The binder, an antibody Fv, covers a patch of short helices and loops on a bacterial DUF2442 domain-containing protein. A loop of glycine, histidine and proline lies amid small nonpolar side chains, with an arginine to one side and a tyrosine and a glutamate to the other.

Target: MNTDIKTIKALPDFKLQVELADGSRGVFDLRPHLGHPGMAALTDPAYFSRVTVLLGAATWPGGEDIAPETLAAQLQSLQVA

Starting design: VH: QVQLVESGGGLVKPGGSLRLSCVSSGFTFSDYFMSWVRQAPGGGLEWVANIGMDGGVAYYVDSVKGRFTSSRDNTKNSLFLQLNSLRAEDTGIYYCTRGDNPFANWGQGTLVTVSS VL: DVVLTQSPLSLPVILGQPASISCRSSQSLLNGNGNNYLNWFQQRPGQSPRRLIYKASNRDSGVPERFSGSGSGTDFTLEISRVEAEDVGIYYCMQNLHSPITFGQGTKVEIK

A model of the two together, with the target as the first chain:
Amino acid sequence: MNTDIKTIKALPDFKLQVELADGSRGVFDLRPHLGHPGMAALTDPAYFSRVTVLLGAATWPGGEDIAPETLAAQLQSLQVA
Amino acid sequence: QVQLVESGGGLVKPGGSLRLSCVSSGFTFSDYFMSWVRQAPGGGLEWVANIGMDGGVAYYVDSVKGRFTSSRDNTKNSLFLQLNSLRAEDTGIYYCTRGDNPFANWGQGTLVTVSS
Amino acid sequence: DVVLTQSPLSLPVILGQPASISCRSSQSLLNGNGNNYLNWFQQRPGQSPRRLIYKASNRDSGVPERFSGSGSGTDFTLEISRVEAEDVGIYYCMQNLHSPITFGQGTKVEIK
């Protein structure tokens, strides 16, 4: 299983639309993690939207990142209403 | 008019336990991650813990990891801090704050005294 | 951990005169988004801390205009342009860019 991120897009409400290198797709909700003391800048929606992929990981310009394995583990549900 | 009211402090011997509470009003509690900050008798301030808005993830300063546990009940607008294995250096005033923005609103604090 | 060093630690002032408090950080507090994550708090005797300034220079609602913050990177300053009696207390800087969140040791402002 390759949990590297292929593509990423910021969505409203601190969510990330993600496609992994193995083709799986999902949405990651960052809101439960915004209390991390090193991620204060991510609470700014304009800054949150500047997410990119670096070495297979979600990464922001200030050096914030999310491990691909952690993100992949929490992509379990993509429910369409 | 955000309000935060802490309670549950008291005098306890080293090794003892206390449970602190914080009741909130004036905002939608479930929308915010919350923080605990303590103030030592000499005035020094120390961040203690953050807890995510759903209560599932909490972050602690290293000196309290494994001894303190934060939790919340969003249906009661309540934040909790369980203090176990207390030490003299844990003595201080414990404040709850909204963790966003950060620390714009503070409660009045509750005093914890750990003494033989 | 990021160390915040305040200077002076004790600041006797004369009513109506300016006062200035320095906060120096062991690491840069400037994020790639252009903001400095340095905040200032006031604690009057017998009260809880109150935030005065966030992101280095933004005054909170209800904070008098005599308070201003400045600085970037590692060096920050809180200024009180004309000290009033109600400004007596302890002032703290705090950084929230690096984990863990840390405070300066405090500056006690008192009237001469």

All structures and binding effects described here are computed, and none has been measured. Residues are numbered sequentially along each chain, not by an antibody convention. Each mutant is made from and compared with the working design, the best so far, which at first is the starting design.

The first mutant changes light-chain Asn31 to Phe and light-chain Asn96 to Lys. Asn31 hydrogen-bonds to target Glu64, while Asn96 only grazes target Pro37 and Ala40. Predicted binding is far weaker, and no reliable complex emerges. Phenylalanine cannot keep the hydrogen bond, and lysine may sit poorly beside nonpolar residues, so either swap could be responsible.

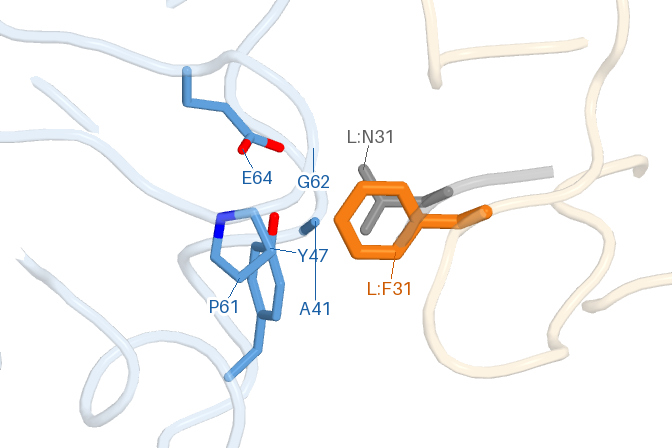
Light-chain Asn31 to Phe is overlaid on the working design's pose near target Tyr47 and Glu64, with the old side chain gray, the new one orange and target residues blue. Here and below, any dashes link polar atoms that lie close in one sampled model; some don't hold up in repeat predictions, and the text doesn't count them.

Next comes a single swap, heavy-chain Phe33 to Ser, at a ring that rests against target Leu34 and Gly35. The mutant ranks far lower and cannot be placed on the target with confidence. Serine is probably too small and polar to replace the ring's broad nonpolar contact.

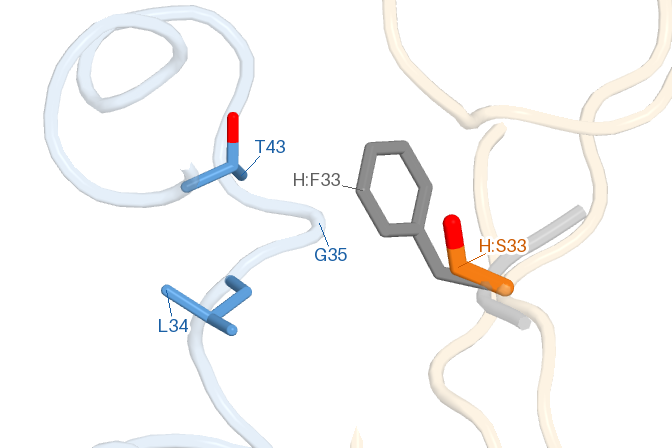
Heavy-chain Phe33 to Ser is overlaid on the working design's pose beside target Leu34 and Gly35.

The third mutant combines heavy-chain Met53 to Tyr with light-chain Ser99 to Asp. The methionine lies against target Arg31, and the serine against target Pro37. Predicted binding is stronger, and both swaps enter the working design. Each keeps its old partner and adds another: Tyr53 reaches target Leu34, and Asp99 reaches target His36. The wider contact may explain the gain, though neither swap can be credited alone.

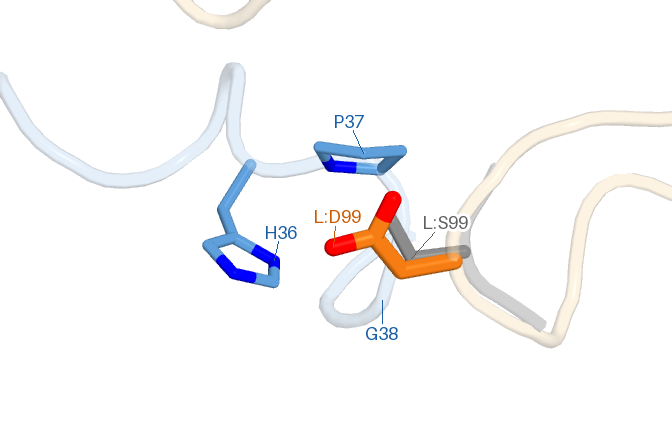
Light-chain Ser99 to Asp is shown with target His36, Pro37 and Gly38.

The swap of light-chain Asn31 to His replaces a residue that now touches target Tyr47 as well as hydrogen-bonding to target Glu64. It is expected to reduce affinity and is not kept. Histidine preserves both interactions and adds target Ala41, while heavy-chain Asn50 settles against target Gly35. These contacts do not explain the loss.

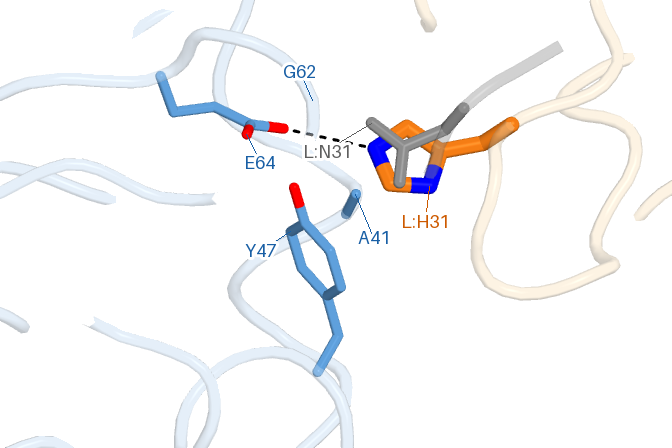
Light-chain Asn31 to His appears among target Ala41, Tyr47 and Glu64.

Another mutant pairs light-chain Asn31 to Gln with heavy-chain Ser30 to Ala. The asparagine engages target Tyr47 and Glu64, and the serine just brushes target Arg31. This pair ranks lower. Alanine remains as peripheral as serine, while glutamine keeps the bond to target Glu64 but trades Tyr47 for Ala41. The longer amide may fit less well, although its effect is not isolated.

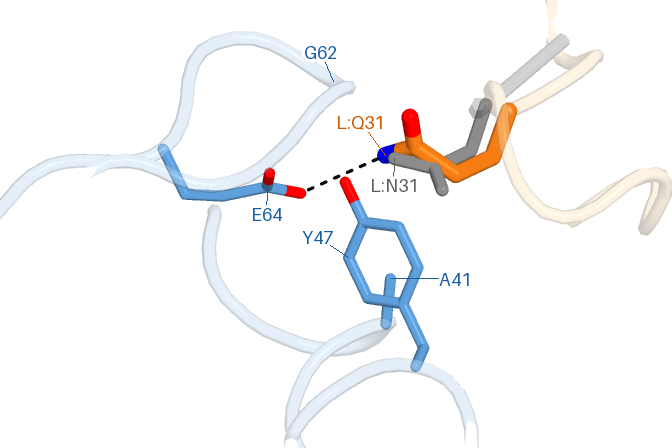
Light-chain Asn31 to Gln is drawn with target Ala41, Tyr47 and Glu64.

Within one loop, light-chain Leu97 to Pro accompanies light-chain Asp99 to Gln. Leu97 makes glancing contact with target Pro37 and Gly38, and Asp99 sits against target His36 and Pro37. The combination is predicted to be very harmful, leaving no dependable binding geometry. Proline restricts the backbone and may distort the antibody loop, and the aspartate's contacts may also be missed.

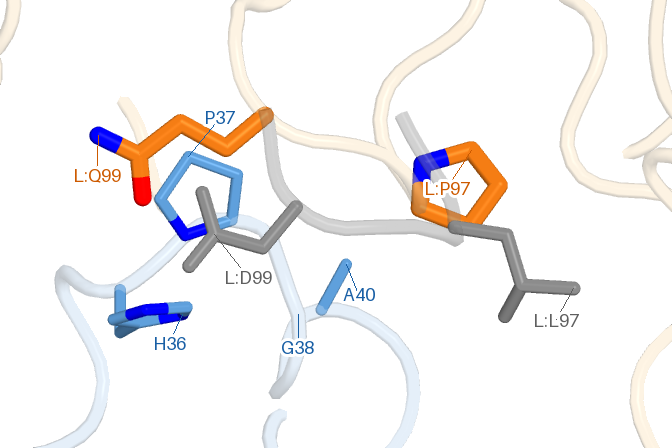
Light-chain Leu97 to Pro and Asp99 to Gln are shown near target His36, Pro37 and Gly38.

The seventh mutant carries heavy-chain Gly52 to Thr and light-chain Tyr37 to Leu. The glycine scarcely reaches target Pro32, whereas the tyrosine covers target Ala40 and Ala41. Predicted binding is much weaker, and the placement is uncertain. Threonine may crowd a spot that had no side chain, or leucine may fail to span the two alanines as a flat ring does.

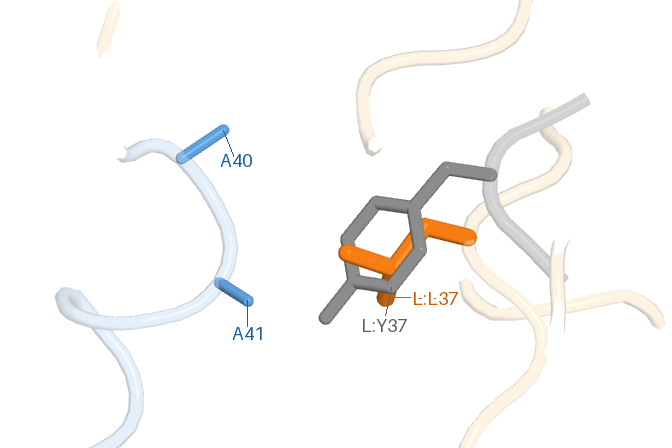
Light-chain Tyr37 to Leu faces target Ala40 and Ala41.

Heavy-chain Tyr53 to Asp is then tried with light-chain Gly32 to Ile. The tyrosine contacts target Arg31 and Leu34, and the glycine makes a backbone hydrogen bond to target Arg50. Together the swaps are expected to enhance affinity, and this mutant becomes the working design. Asp53 forms a salt bridge with target Arg31, while Ile32 lies against target Tyr47 and Pro61. Elsewhere, heavy-chain Asn50 and Asp54 gain contact with target Gly35 and Pro32, respectively, and light-chain Asn31 loses its bond to target Glu64. Charge pairing, new nonpolar contact or both plausibly outweigh that loss.

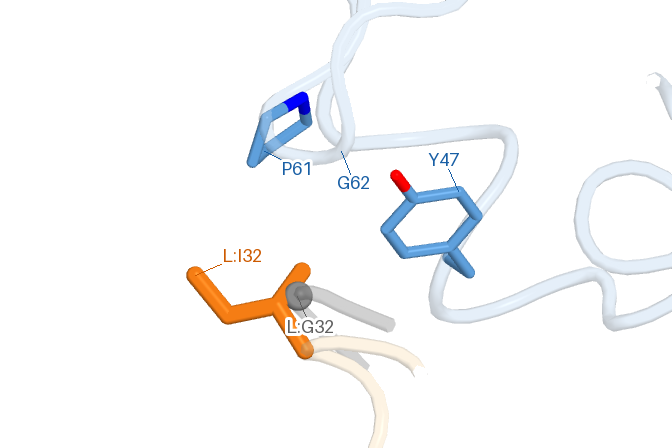
Light-chain Gly32 to Ile is shown with target Tyr47, Pro61 and Gly62.

On either side of the new isoleucine, the next mutant changes light-chain Asn31 to Gln and light-chain Asn33 to Lys. Asn31 now only skims target Ala41, Tyr47 and Glu64, while Asn33 leans on that same tyrosine. The mutant ranks far lower and yields no trustworthy complex. Lysine may be repelled by nearby target Arg50, but the glutamine could also contribute.

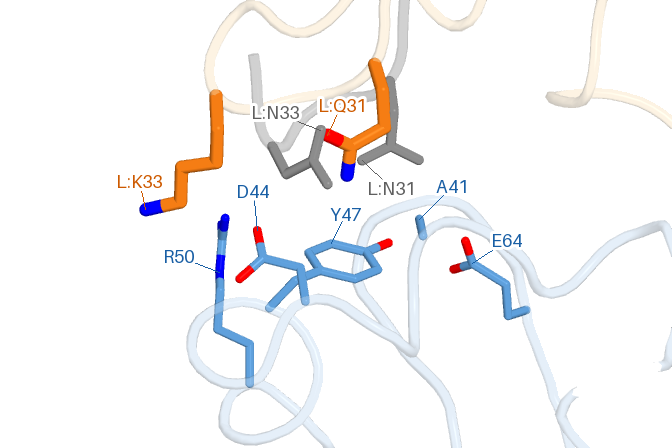
Light-chain Asn31 to Gln and Asn33 to Lys are overlaid on the working design's pose near target Tyr47, Arg50 and Glu64.

The tenth mutant joins heavy-chain Asp53 to Trp with light-chain Ile101 to Leu. The aspartate pairs with target Arg31, and the isoleucine touches target Pro37. A large drop in affinity is predicted. Tryptophan lies against target Arg31 and Pro32, and leucine still meets target Pro37, but the antibody shifts on the target. The shift may reflect a bulky ring replacing the salt bridge, or leucine's different branching.

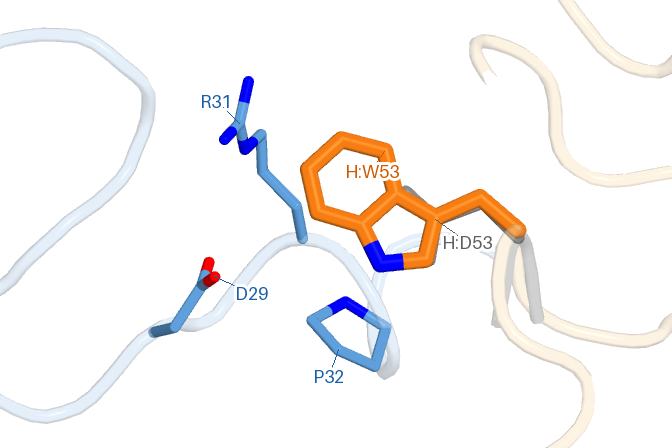
Heavy-chain Asp53 to Trp appears beside target Asp29, Arg31 and Pro32.

Heavy-chain Asp53 to Leu and light-chain Asn33 to Phe replace, respectively, the salt-bridge partner of target Arg31 and an amide resting on target Tyr47. Predicted binding is far weaker, with no convincing arrangement of the complex. Leucine cannot pair with a charge, and phenylalanine may be too large for the asparagine's place.

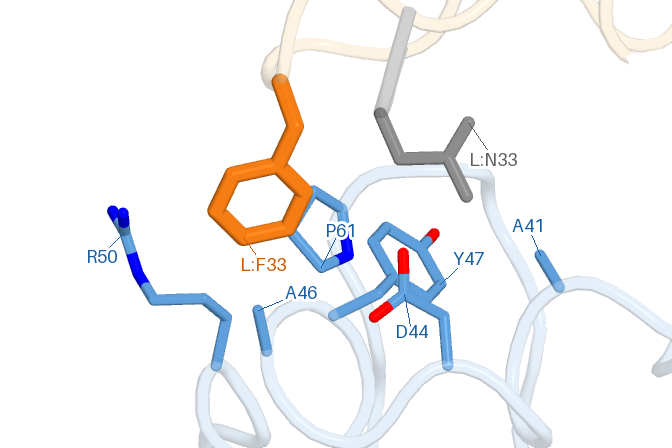
Light-chain Asn33 to Phe is drawn with target Asp44, Tyr47 and Arg50.

In the twelfth mutant, heavy-chain Phe33 to Asn comes with light-chain Ile101 to Leu. The ring covers target Leu34 and Gly35, and the isoleucine meets target Pro37. These swaps are predicted to be very harmful. Leucine keeps its contact, but the asparagine turns to target Pro32 and hydrogen-bonds to the backbone of target Arg31. Heavy-chain Tyr59 leaves target Gly35 and Pro37 for His33, and heavy-chain Asp54 loses target Pro32, although light-chain Asn31 regains its bond to target Glu64. The added hydrogen bonds apparently cannot make up for disturbed packing around the central loop.

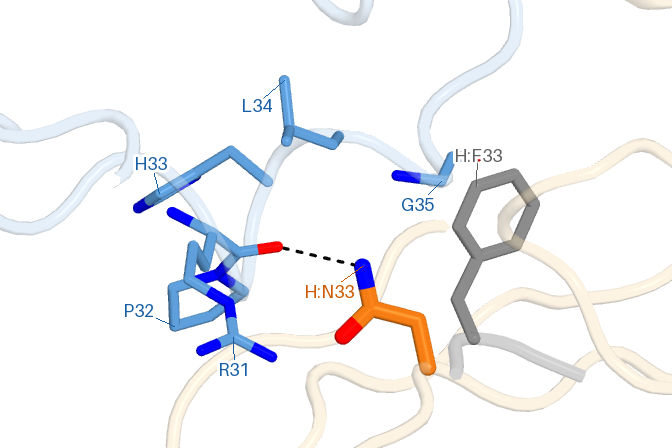
Heavy-chain Phe33 to Asn is shown along target Arg31 through Gly35.

The following mutant changes heavy-chain Gly52 to Phe and light-chain Asn96 to Asp. Both old residues make only marginal contact, the glycine with target Pro32 and the asparagine with target Pro37 and Ala40. It ranks far lower, and its position on the target is unresolved. Slight contact need not mean spare room: the ring may clash, or the new charge may be poorly accommodated.

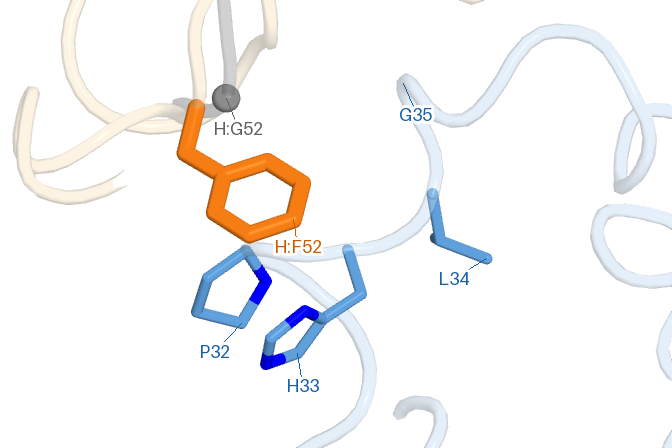
Heavy-chain Gly52 to Phe is overlaid on the working design's pose beside target Pro32 through Gly35.

Heavy-chain Phe33 to Gln and heavy-chain Tyr59 to Arg alter two rings at once. The first contacts target Leu34 and Gly35, and the second spans target Gly35, His36 and Pro37. The pair is expected to reduce affinity sharply, and no reliable pose results. Flexible polar side chains probably cannot reproduce the flat surfaces that support this target loop.

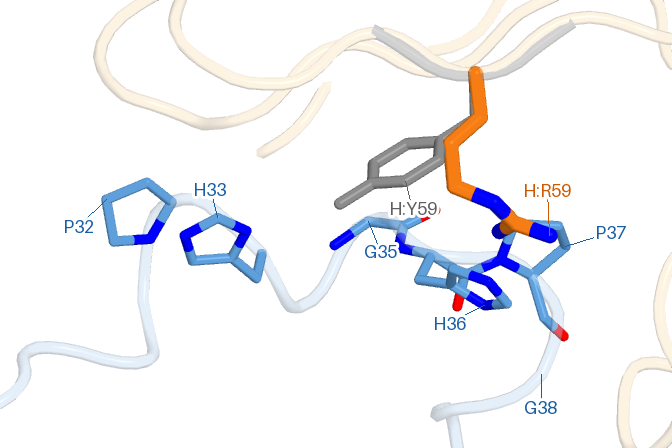
Heavy-chain Tyr59 to Arg is overlaid on the working design's pose near target Gly35, His36 and Pro37.

Another mutant combines heavy-chain Ser30 to Glu with heavy-chain Asp53 to Asn. The serine has no steady target contact, and the aspartate forms the salt bridge to target Arg31. The swaps are predicted to be harmless but bring no clear gain, so the working design stays. Glutamate finds no steady partner, asparagine still touches target Arg31, and light-chain Ile101 loses contact with target Pro37. The salt bridge thus seems dispensable, at least when a similarly shaped polar residue stands in.

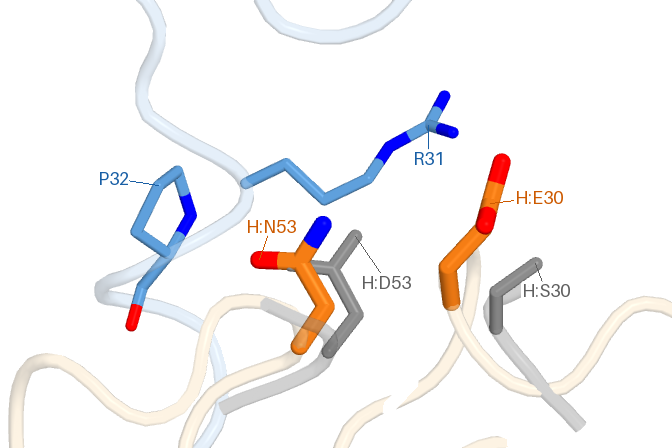
Heavy-chain Asp53 to Asn and Ser30 to Glu appear with target Arg31 and Pro32.

Light-chain Asn31 to His is now tried beside light-chain Ile32, where the asparagine only grazes target Ala41, Tyr47 and Glu64. Predicted binding is stronger, and the swap is kept. Histidine fits against target Ala41 and Tyr47 and restores the hydrogen bond to target Glu64. The same swap ranked lower when asparagine already made that bond, so its value here probably lies in recovering an interaction that had been lost.

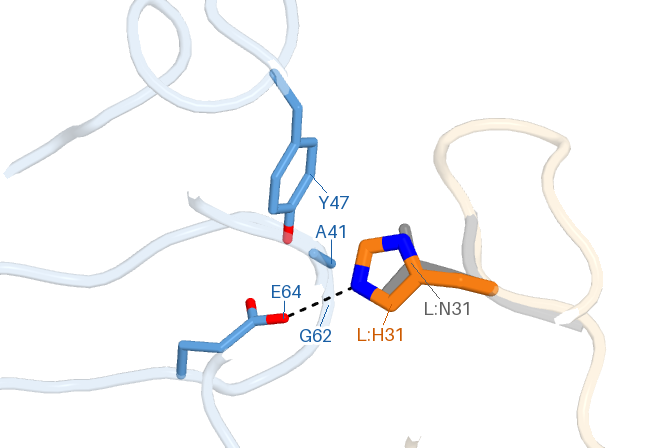
Light-chain Asn31 to His is shown with target Ala41, Tyr47, Gly62 and Glu64.

This mutant is the best design overall and ranks far higher than the start. It carries heavy-chain Met53 to Asp, together with light-chain Asn31 to His, Gly32 to Ile and Ser99 to Asp. Its interface is predicted with confidence, and in it heavy-chain Asp53 touches target Arg31 without a clear salt bridge.

Final design: VH: QVQLVESGGGLVKPGGSLRLSCVSSGFTFSDYFMSWVRQAPGGGLEWVANIGDDGGVAYYVDSVKGRFTSSRDNTKNSLFLQLNSLRAEDTGIYYCTRGDNPFANWGQGTLVTVSS VL: DVVLTQSPLSLPVILGQPASISCRSSQSLLHINGNNYLNWFQQRPGQSPRRLIYKASNRDSGVPERFSGSGSGTDFTLEISRVEAEDVGIYYCMQNLHDPITFGQGTKVEIK

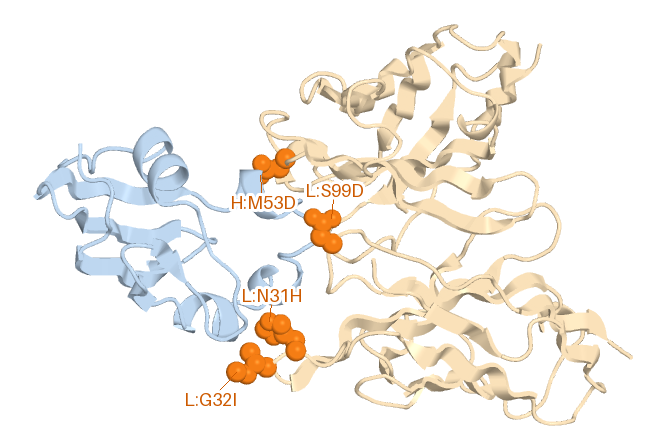
The whole final complex shows the target in pale blue and the binder in pale orange, with side chains that differ from the start as orange spheres.

The predictions favor a binder that surrounds the target's Leu34 to Pro37 stretch with aromatic and nonpolar side chains. Heavy-chain Phe33, Trp47 and Tyr59 and light-chain Ile101 supply these, with the clearest evidence for Phe33. Heavy-chain Asn50 adds a hydrogen bond to the backbone of target Gly35, light-chain Asp99 adjoins target Pro37, and light-chain Tyr37 covers target Ala40 and Ala41.

Beside target Arg31, a small polar residue, Asp or Asn, is predicted to suit heavy-chain position 53. Around target Tyr47, the favored light-chain set is nonpolar Ile32, which also reaches target Pro61, compact Asn33, and His31 bonded to target Glu64. The histidine is favored only in the design that already holds light-chain Ile32 and heavy-chain Asp53.

The predictions argue against trading the central rings for polar side chains. Less certainly, because these swaps came in pairs, they also disfavor bulk at heavy-chain Gly52, Trp or Leu at heavy-chain position 53, and, in the light chain, Phe or Gln at 31, Lys or Phe at 33, a charge at 96, proline at 97 and leucine at 37 or 101.